# Shaping an antibody interface against a DUF1573 protein

The target is a DUF1573 domain-containing protein from the Bacteroidota/Chlorobiota group, and the sequence used may be just one domain of it. The binding site spans several strands and their adjoining loops.

Target sequence: MNKWIFSLIVGIFFQINAFSQDSTQVIRDTIFAPDAPRITFTSNTFHFGNLKMGNSVSHTFEFTNTGKKDLKILSVQTSCNCTTTLLEKKIIRPGEKGRITVIYTPKPNQKNEQKKVILVISNAINKEELLYMTGFVEP

Starting antibody Fv: VH: EVQLVESGGGLVQPGGSLRLSCAASGFTSSRRIAHWVRQAPGKGLEWVAYIIAVIGQTDYADSVKGRFTISADTSKNTAYLQMNSLRAEDTAVYYCSRFSVSPETGELVQYWGQGTLVTVSS VL: DIQMTQSPSSLSASVGDRVTITCRASQASINYLAWYQQKPGKAPKLLIYADDDLASGVPSRFSGSGSGTDFTLTISSLQPEDFATYYCQSWNFPLTFGQGTKVEIK

Here is the predicted structure of the unmutated complex.
Amino acid sequence: MNKWIFSLIVGIFFQINAFSQDSTQVIRDTIFAPDAPRITFTSNTFHFGNLKMGNSVSHTFEFTNTGKKDLKILSVQTSCNCTTTLLEKKIIRPGEKGRITVIYTPKPNQKNEQKKVILVISNAINKEELLYMTGFVEP
Amino acid sequence: EVQLVESGGGLVQPGGSLRLSCAASGFTSSRRIAHWVRQAPGKGLEWVAYIIAVIGQTDYADSVKGRFTISADTSKNTAYLQMNSLRAEDTAVYYCSRFSVSPETGELVQYWGQGTLVTVSS
Amino acid sequence: DIQMTQSPSSLSASVGDRVTITCRASQASINYLAWYQQKPGKAPKLLIYADDDLASGVPSRFSGSGSGTDFTLTISSLQPEDFATYYCQSWNFPLTFGQGTKVEIK
Repeated sequence: MNKWIFSLIVGIFFQINAFSQDSTQVIRDTIFAPDAPRITFTSNTFHFGNLKMGNSVSHTFEFTNTGKKDLKILSVQTSCNCTTTLLEKKIIRPGEKGRITVIYTPKPNQKNEQKKVILVISNAINKEELLYMTGFVEP
Repeated sequence: EVQLVESGGGLVQPGGSLRLSCAASGFTSSRRIAHWVRQAPGKGLEWVAYIIAVIGQTDYADSVKGRFTISADTSKNTAYLQMNSLRAEDTAVYYCSRFSVSPETGELVQYWGQGTLVTVSS
Repeated sequence: DIQMTQSPSSLSASVGDRVTITCRASQASINYLAWYQQKPGKAPKLLIYADDDLASGVPSRFSGSGSGTDFTLTISSLQPEDFATYYCQSWNFPLTFGQGTKVEIK
């Protein structure tokens, strides 16, 4: 590696750290762990609109392993028993797609604006990803 | 070296309040979930609360809703459990825990503190 | 709420024995099951997560199996250091623990 190229890479890292911690971490991980698995969701948020109490809403979050080694989903954690998740498969090869289906059924005390969070933990370089189900629950 | 250290336990009268702390060191993720789990003397484990620190998302076991509040200070890498309106059945050792991923194995690791005793007694 | 029922509540076994502990969920909505070991006066230790995945640093004699409502922790050859209480836990909210299984070594 040319020492001029190495100096430029280090300089870029310091500038990026001044703007965003999450963005800086992604850039560092890409440069220093280029083969690591990466989980990339098509979207991390689903807006379910208006949901009448007594009904459920379902959404499937699709992701791709955009890294070069096998991606393993280690945990999918929800915010309450009002939210059920189904993981299609735990191991996703490079370039392969995976799916997490989330079903939200409001509890009687969950009226009006609701935001449900799902935490996806994996061996990817972006270890912890947050998914959101947002909307309004009609009484 | 990853460590979790609980503090703030003690003897308190029914109706009283305590604030537990869980100081973390050696963790690098800003999106950490912190959990509180308790164990009454001679009894099993009971989950109490969690927080996703970066967004402030929380939830609680039904037995403590309205009385307990979990919070976090990411600048101090510390989670808190504010316990109000304490009852005799809240007597327990309180543990905090957090998840991580081992860089060596790529497998899940869960870290726990040593526990702090809360005794609610007249 | 989901109830987690472990069986047996206690057992005695000899070093070298194969030990099996079961966990039954009251509902089939559990997505992931975890198993923990707890020794007296100590915090719990994660053994198994996601039904059958071995946590980092856990000996290979521990294994998990099952799905839906019925899950099993197996210790293939019991060692003296395996004397402990074992808990299952749902990792779908509420994060309910089973009541525990005490393993005593003869």

Heavy- and light-chain residues carry the prefixes H: and L:, and target residues have none. Numbering is sequential along each chain. All structures and effects on binding are computed, and none is measured in a laboratory. The starting design serves as the current lead until a mutant displaces it.

## 1. H:L108P and L:F93R

H:L108, in CDR-H3, rests against L74, while L:F93, in CDR-L3, covers T78, S79 and C80. With proline and arginine in their places, the mutant is predicted to underperform the current lead by far.

No reliable pose emerges. Proline may distort its loop and arginine may be costly to bury, but the effects cannot be separated.

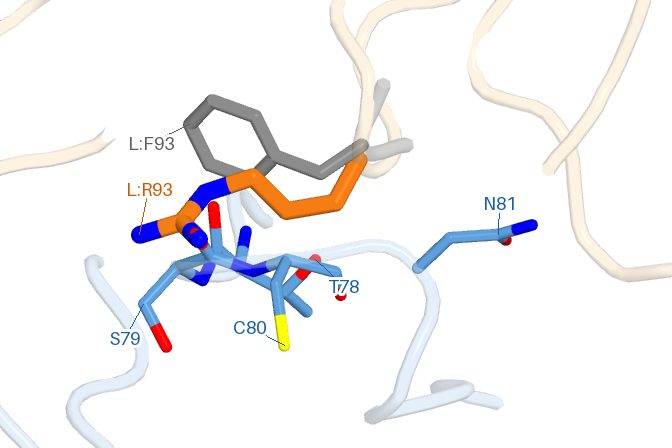
L:F93R overlaid on the earlier pose near T78, S79, C80 and N81, with the old side chain gray, the new one orange and target residues blue. Throughout, dashed lines are the polar contacts of just the one model drawn; a bond that most other predictions lack is treated as absent in the text.

## 2. H:G106Y, H:L108E and L:D52L

H:G106 grazes L74 and N123, H:L108 contacts L74, and L:D52 forms a salt bridge with K90. The mutant is expected to bind much less strongly than the current lead.

Its placement is uncertain. Putting a charge beside L74 and removing a partner of K90 are both plausible costs.

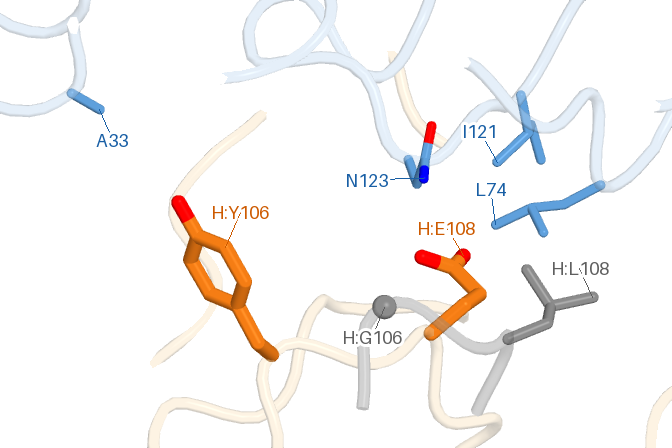
H:G106Y and H:L108E overlaid on the earlier pose near L74, I121 and N123.

## 3. H:L108Q and L:D53G

H:L108 again gives up its nonpolar side chain beside L74, and L:D53 the carboxylate that pairs with K72 and K90. Predicted recognition of the target is far poorer than in the current lead.

Once more the complex has no dependable pose. All three mutants so far replace H:L108, which suggests that leucine matters, although it never changes alone.

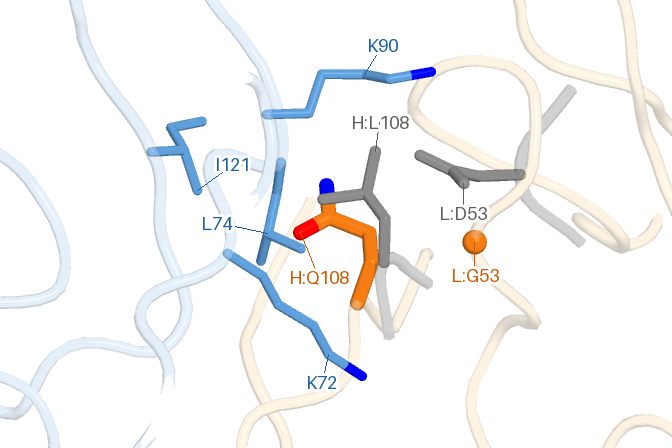
H:L108Q and L:D53G with K72, L74, K90 and I121.

## 4. H:V101D and H:G106I

In CDR-H3, H:V101 lies against L74 and K127, and H:G106 only brushes the target. This pair of swaps underperforms the current lead in the prediction.

The pose shifts. H:D101 keeps K127 but loses L74, while H:I106 meets A36 and hydrogen-bonds to K127 through its backbone. The salt bridge from H:E107 to K72 disappears, and the new contacts apparently fail to repay such losses.

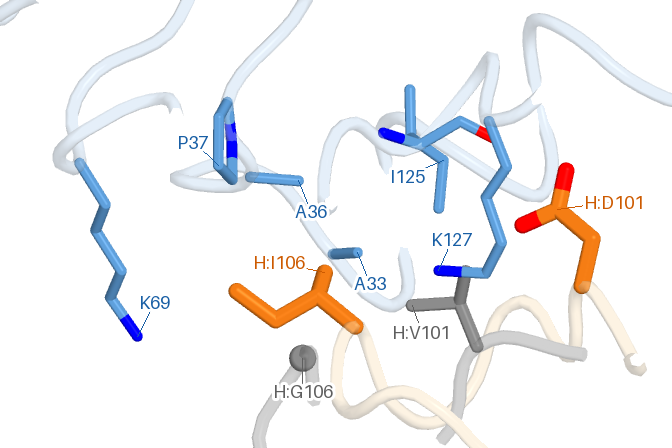
H:V101D and H:G106I near A36, I125 and K127, with the old binder overlaid on the new pose.

## 5. L:Y32N

The ring of L:Y32, in CDR-L1, leans on V76. The asparagine mutant is predicted to bind more strongly and becomes the current lead.

L:N32 only skims V76 and T85, and L:P94 loses its hold on N81. These contacts do not explain the gain, though a smaller residue may let the loop settle more easily.

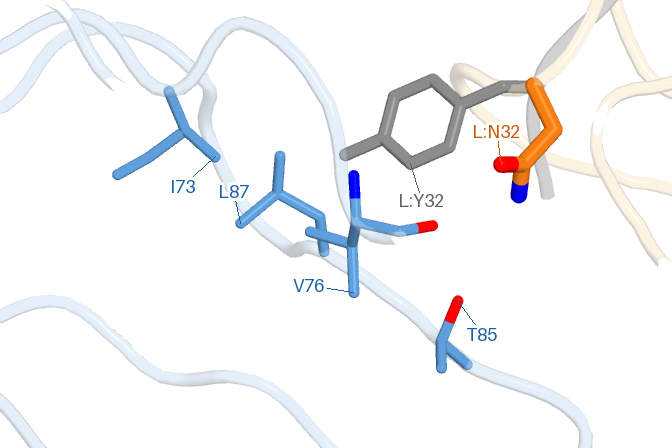
L:Y32N with I73, V76, T85 and L87.

## 6. H:T28I

H:T28, in CDR-H1, has no lasting contact with the target. With isoleucine, computed recognition is about equal to that of the current lead, and the swap is not kept.

The isoleucine likewise finds no steady partner, which probably accounts for the indifference.

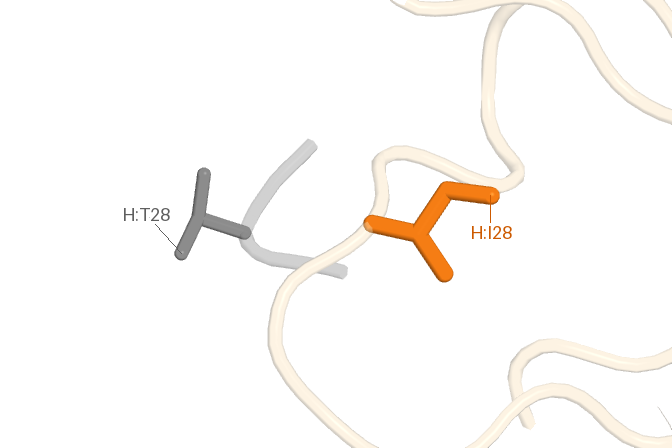
H:T28I, with the old binder overlaid on the new pose and no target residue near enough to draw.

## 7. L:W91D and L:P94L

In CDR-L3, L:W91 sits against S75 and L:P94 just reaches N81. The mutant is predicted to outperform the current lead, and both swaps are carried forward.

L:D91 hydrogen-bonds to S75, whereas L:L94 has no stable contact. H:L108 gains I121 and L:I30 gains T85, while L:N31 loses K90 and L:F93 loses C80. A small acceptor may suit the serine hydroxyl better than an indole does, but neither swap is isolated.

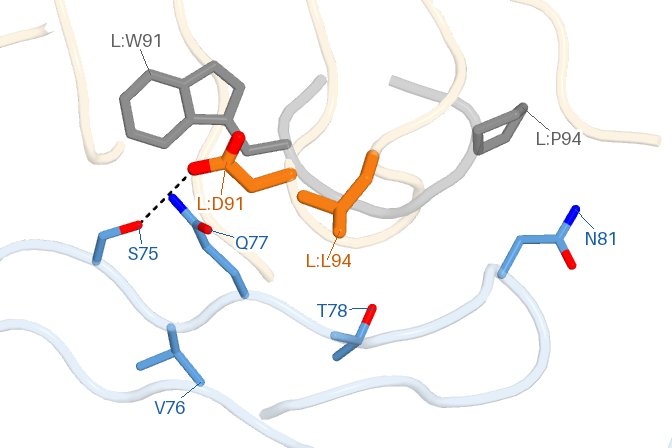
L:W91D and L:P94L with S75, V76, Q77, T78 and N81.

## 8. H:T28I, H:R31D, H:R32K and L:I30N

At this stage H:T28 grazes D22 and S23, H:R31 grazes E128, and H:R32 forms a salt bridge with E128. L:I30 lies along T84, T85 and L86. Modelled binding is stronger, and this mutant becomes the current lead.

H:K32 makes a backbone hydrogen bond to E128 and rests against both E128 and L130, while H:F99 gains I121. These additions may outweigh the like charge that H:D31 places near E128. H:I28 has no steady contact, and L:N30 only brushes T85.

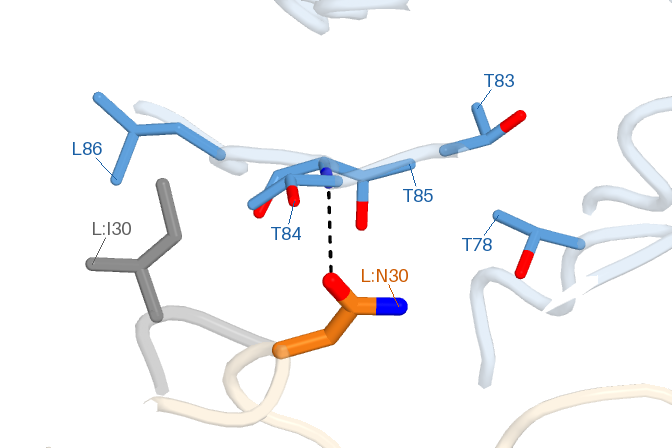
L:I30N with T83, T84, T85 and L86.

## 9. H:F99L

H:F99, in CDR-H3, presses against I121. With leucine, predicted recognition roughly equals that of the current lead, so phenylalanine stays.

H:L99 also reaches I121, suggesting that the ring is dispensable. Elsewhere, H:K32 and L:D91 gain hydrogen bonds to E128 and Q77 respectively, while H:L108 loses I121.

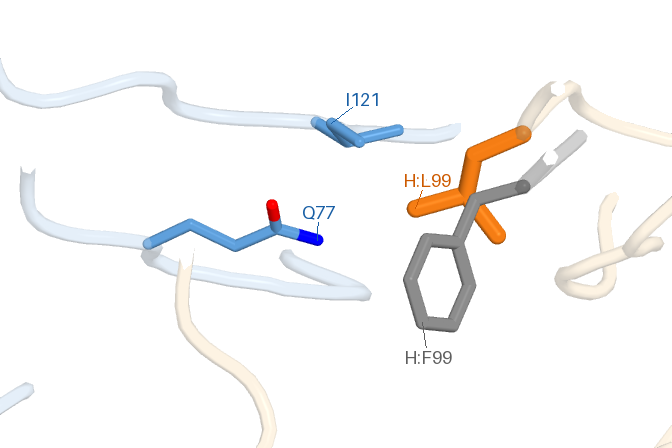
H:F99L with Q77 and I121.

## 10. H:T58L, H:F99T and L:Q27W

H:T58, in CDR-H2, has no steady partner, H:F99 contacts I121, and L:Q27, in CDR-L1, skims N81. The three swaps together are predicted to outperform the current lead and are retained.

L:W27 lies against N81 and T83, L:S29 and L:N30 hydrogen-bond to the T85 backbone, and L:D91 bonds to Q77. H:T99 hardly reaches I121 or E128, and H:L58 stays clear. The broad indole may help seat CDR-L1 along the strand, although the credit belongs to the set.

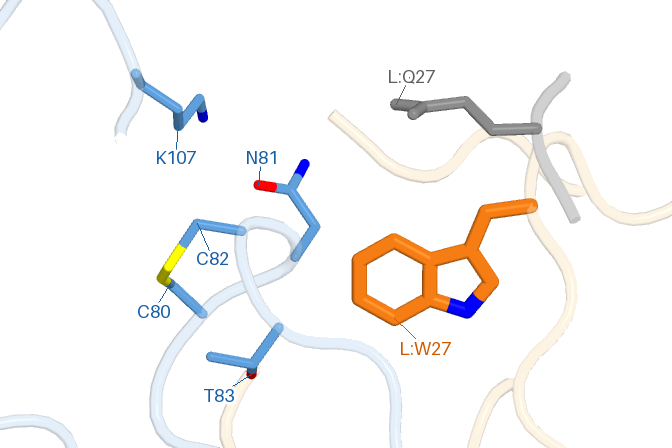
L:Q27W with C80, N81, C82, T83 and K107.

## 11. H:I33N

H:I33, in CDR-H1, makes a hydrophobic contact with L119. The asparagine mutant is expected to bind far less strongly than the current lead.

H:N33 hydrogen-bonds to Q77 instead. H:K32 loses L130 and its backbone bond to E128, and L:N30 loses its bond to T85, although CDR-L1 gains contact with L87. This single swap suggests that a polar bond cannot replace nonpolar cover of L119.

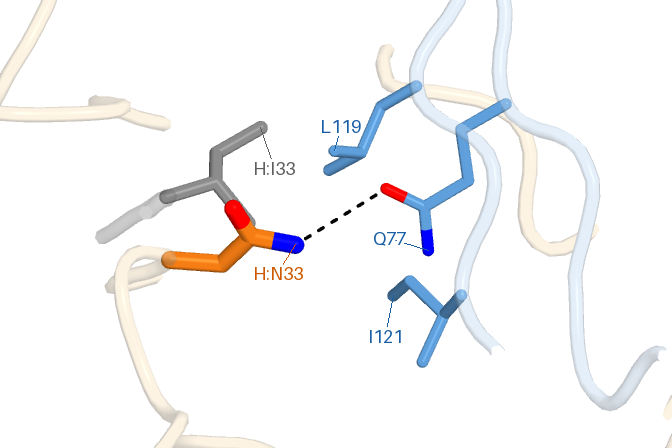
H:I33N with Q77, L119 and I121.

## 12. H:G106R, L:N30S, L:D53Y and L:F93Y

H:G106 grazes L74 and N123. L:N30 contacts L86 and bonds to the backbones of T85 and L87, and L:D53 pairs with K72 and K90. L:F93 now spans Q77, T78, S79, V117 and L119. Computed recognition by the mutant is much poorer than in the current lead.

The binder shifts, with H:R106 reaching N123 and the A124 backbone. L:S30 keeps only L86, L:Y53 touches the lysines and L74 without salt bridges, and L:Y93 has no stable contact. Several anchors go at once, so blame cannot be assigned.

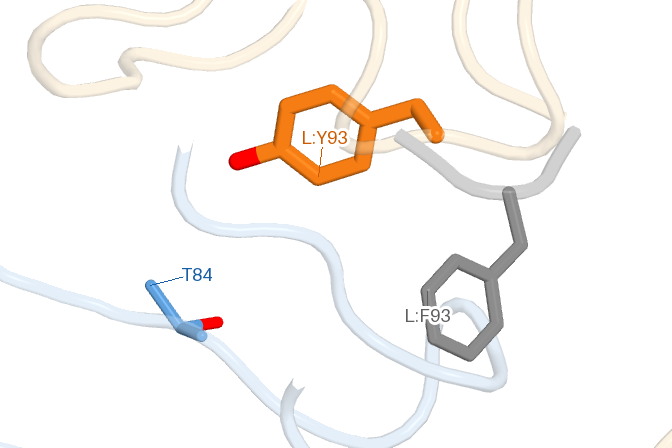
L:F93Y near T84, with the old binder overlaid on the new pose.

## 13. H:Q57T and H:G106L

H:Q57, in CDR-H2, rests on V117, while H:G106 sits lightly beside L74 and N123. The mutant is predicted to underperform the current lead.

The shorter H:T57 scarcely reaches V117, and H:L106 makes only glancing contacts. H:T99 gains I121 and H:L108 gains S75, but H:D31 approaches the like-charged E128. Lost reach or lost glycine flexibility could be responsible.

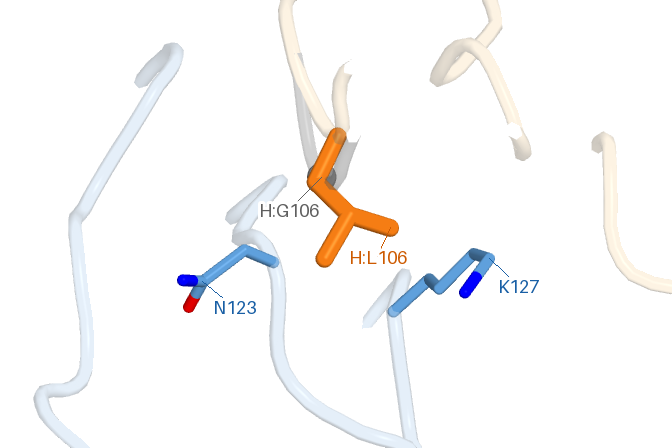
H:G106L with N123 and K127.

## 14. H:I33V, H:I55V and H:T99Y

H:I33 covers L119, H:I55 in CDR-H2 spans V117 and L130, and H:T99 grazes I121 and E128. Modelled binding is weaker than for the current lead.

H:V33 keeps L119, but H:V55 loses V117. H:Y99 meets Q77 and I121, while L:D91 no longer nestles against Q77 and L:N30 loses its T85 bond. The valines may underfill the hydrophobic patch, or the tyrosine may crowd Q77.

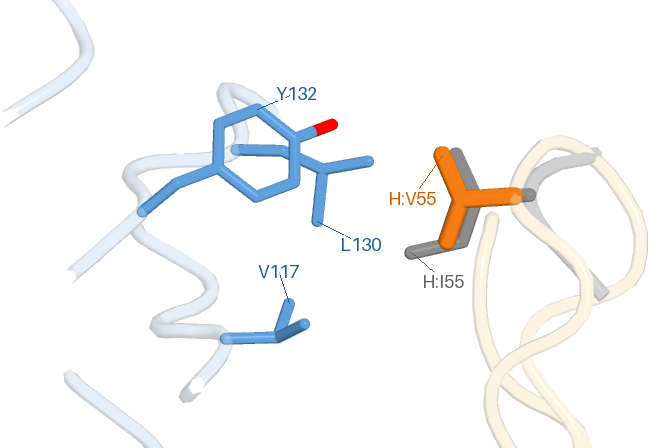
H:I55V with V117, L130 and Y132.

## What the target wants from a binder

The best design is mutant 10, which accumulates the swaps of mutants 5, 7, 8 and 10. Its interface is modelled with confidence, and its predicted binding is far better than at the start.

Final sequence: VH: EVQLVESGGGLVQPGGSLRLSCAASGFISSDKIAHWVRQAPGKGLEWVAYIIAVIGQLDYADSVKGRFTISADTSKNTAYLQMNSLRAEDTAVYYCSRTSVSPETGELVQYWGQGTLVTVSS VL: DIQMTQSPSSLSASVGDRVTITCRASWASNNNLAWYQQKPGKAPKLLIYADDDLASGVPSRFSGSGSGTDFTLTISSLQPEDFATYYCQSDNFLLTFGQGTKVEIK

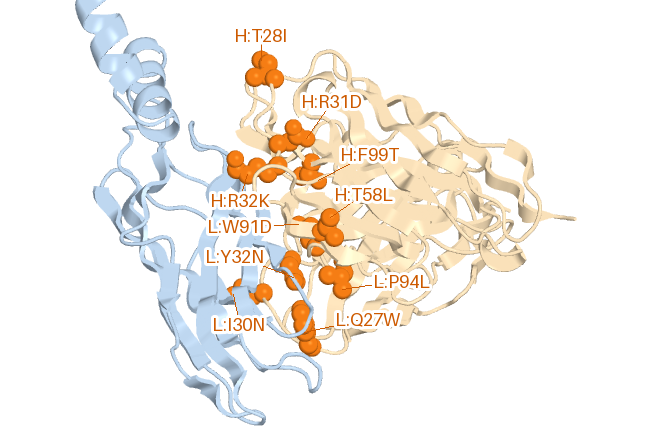
The final complex, with the target pale blue, the binder pale orange and side chains that differ from the start as orange spheres.

The predictions favor nonpolar cover of the target's hydrophobic strand residues: H:I33 on L119, H:I55 on V117 and L130, H:V101 and H:L108 on L74, and L:F93 across Q77 to S79, V117 and L119. The evidence is most direct for H:I33.

Around this core, they favor the acids L:D52 and L:D53 facing K90 and K72, and a small acceptor, L:D91, at S75 and Q77. Backbone bonds from L:N30 to T85 and H:K32 to E128, with the aromatic L:W27 on N81 and T83, complete the preferred arrangement. Asparagine is favored over tyrosine at L:32, whereas H:28 and H:99 tolerate some variation.

The clearest swap to avoid is asparagine at H:33. Replacing H:L108 or L:F93, removing the CDR-L2 acids, enlarging H:G106 and shortening the residues over V117 also accompany poorer predictions, though only in combination with other swaps.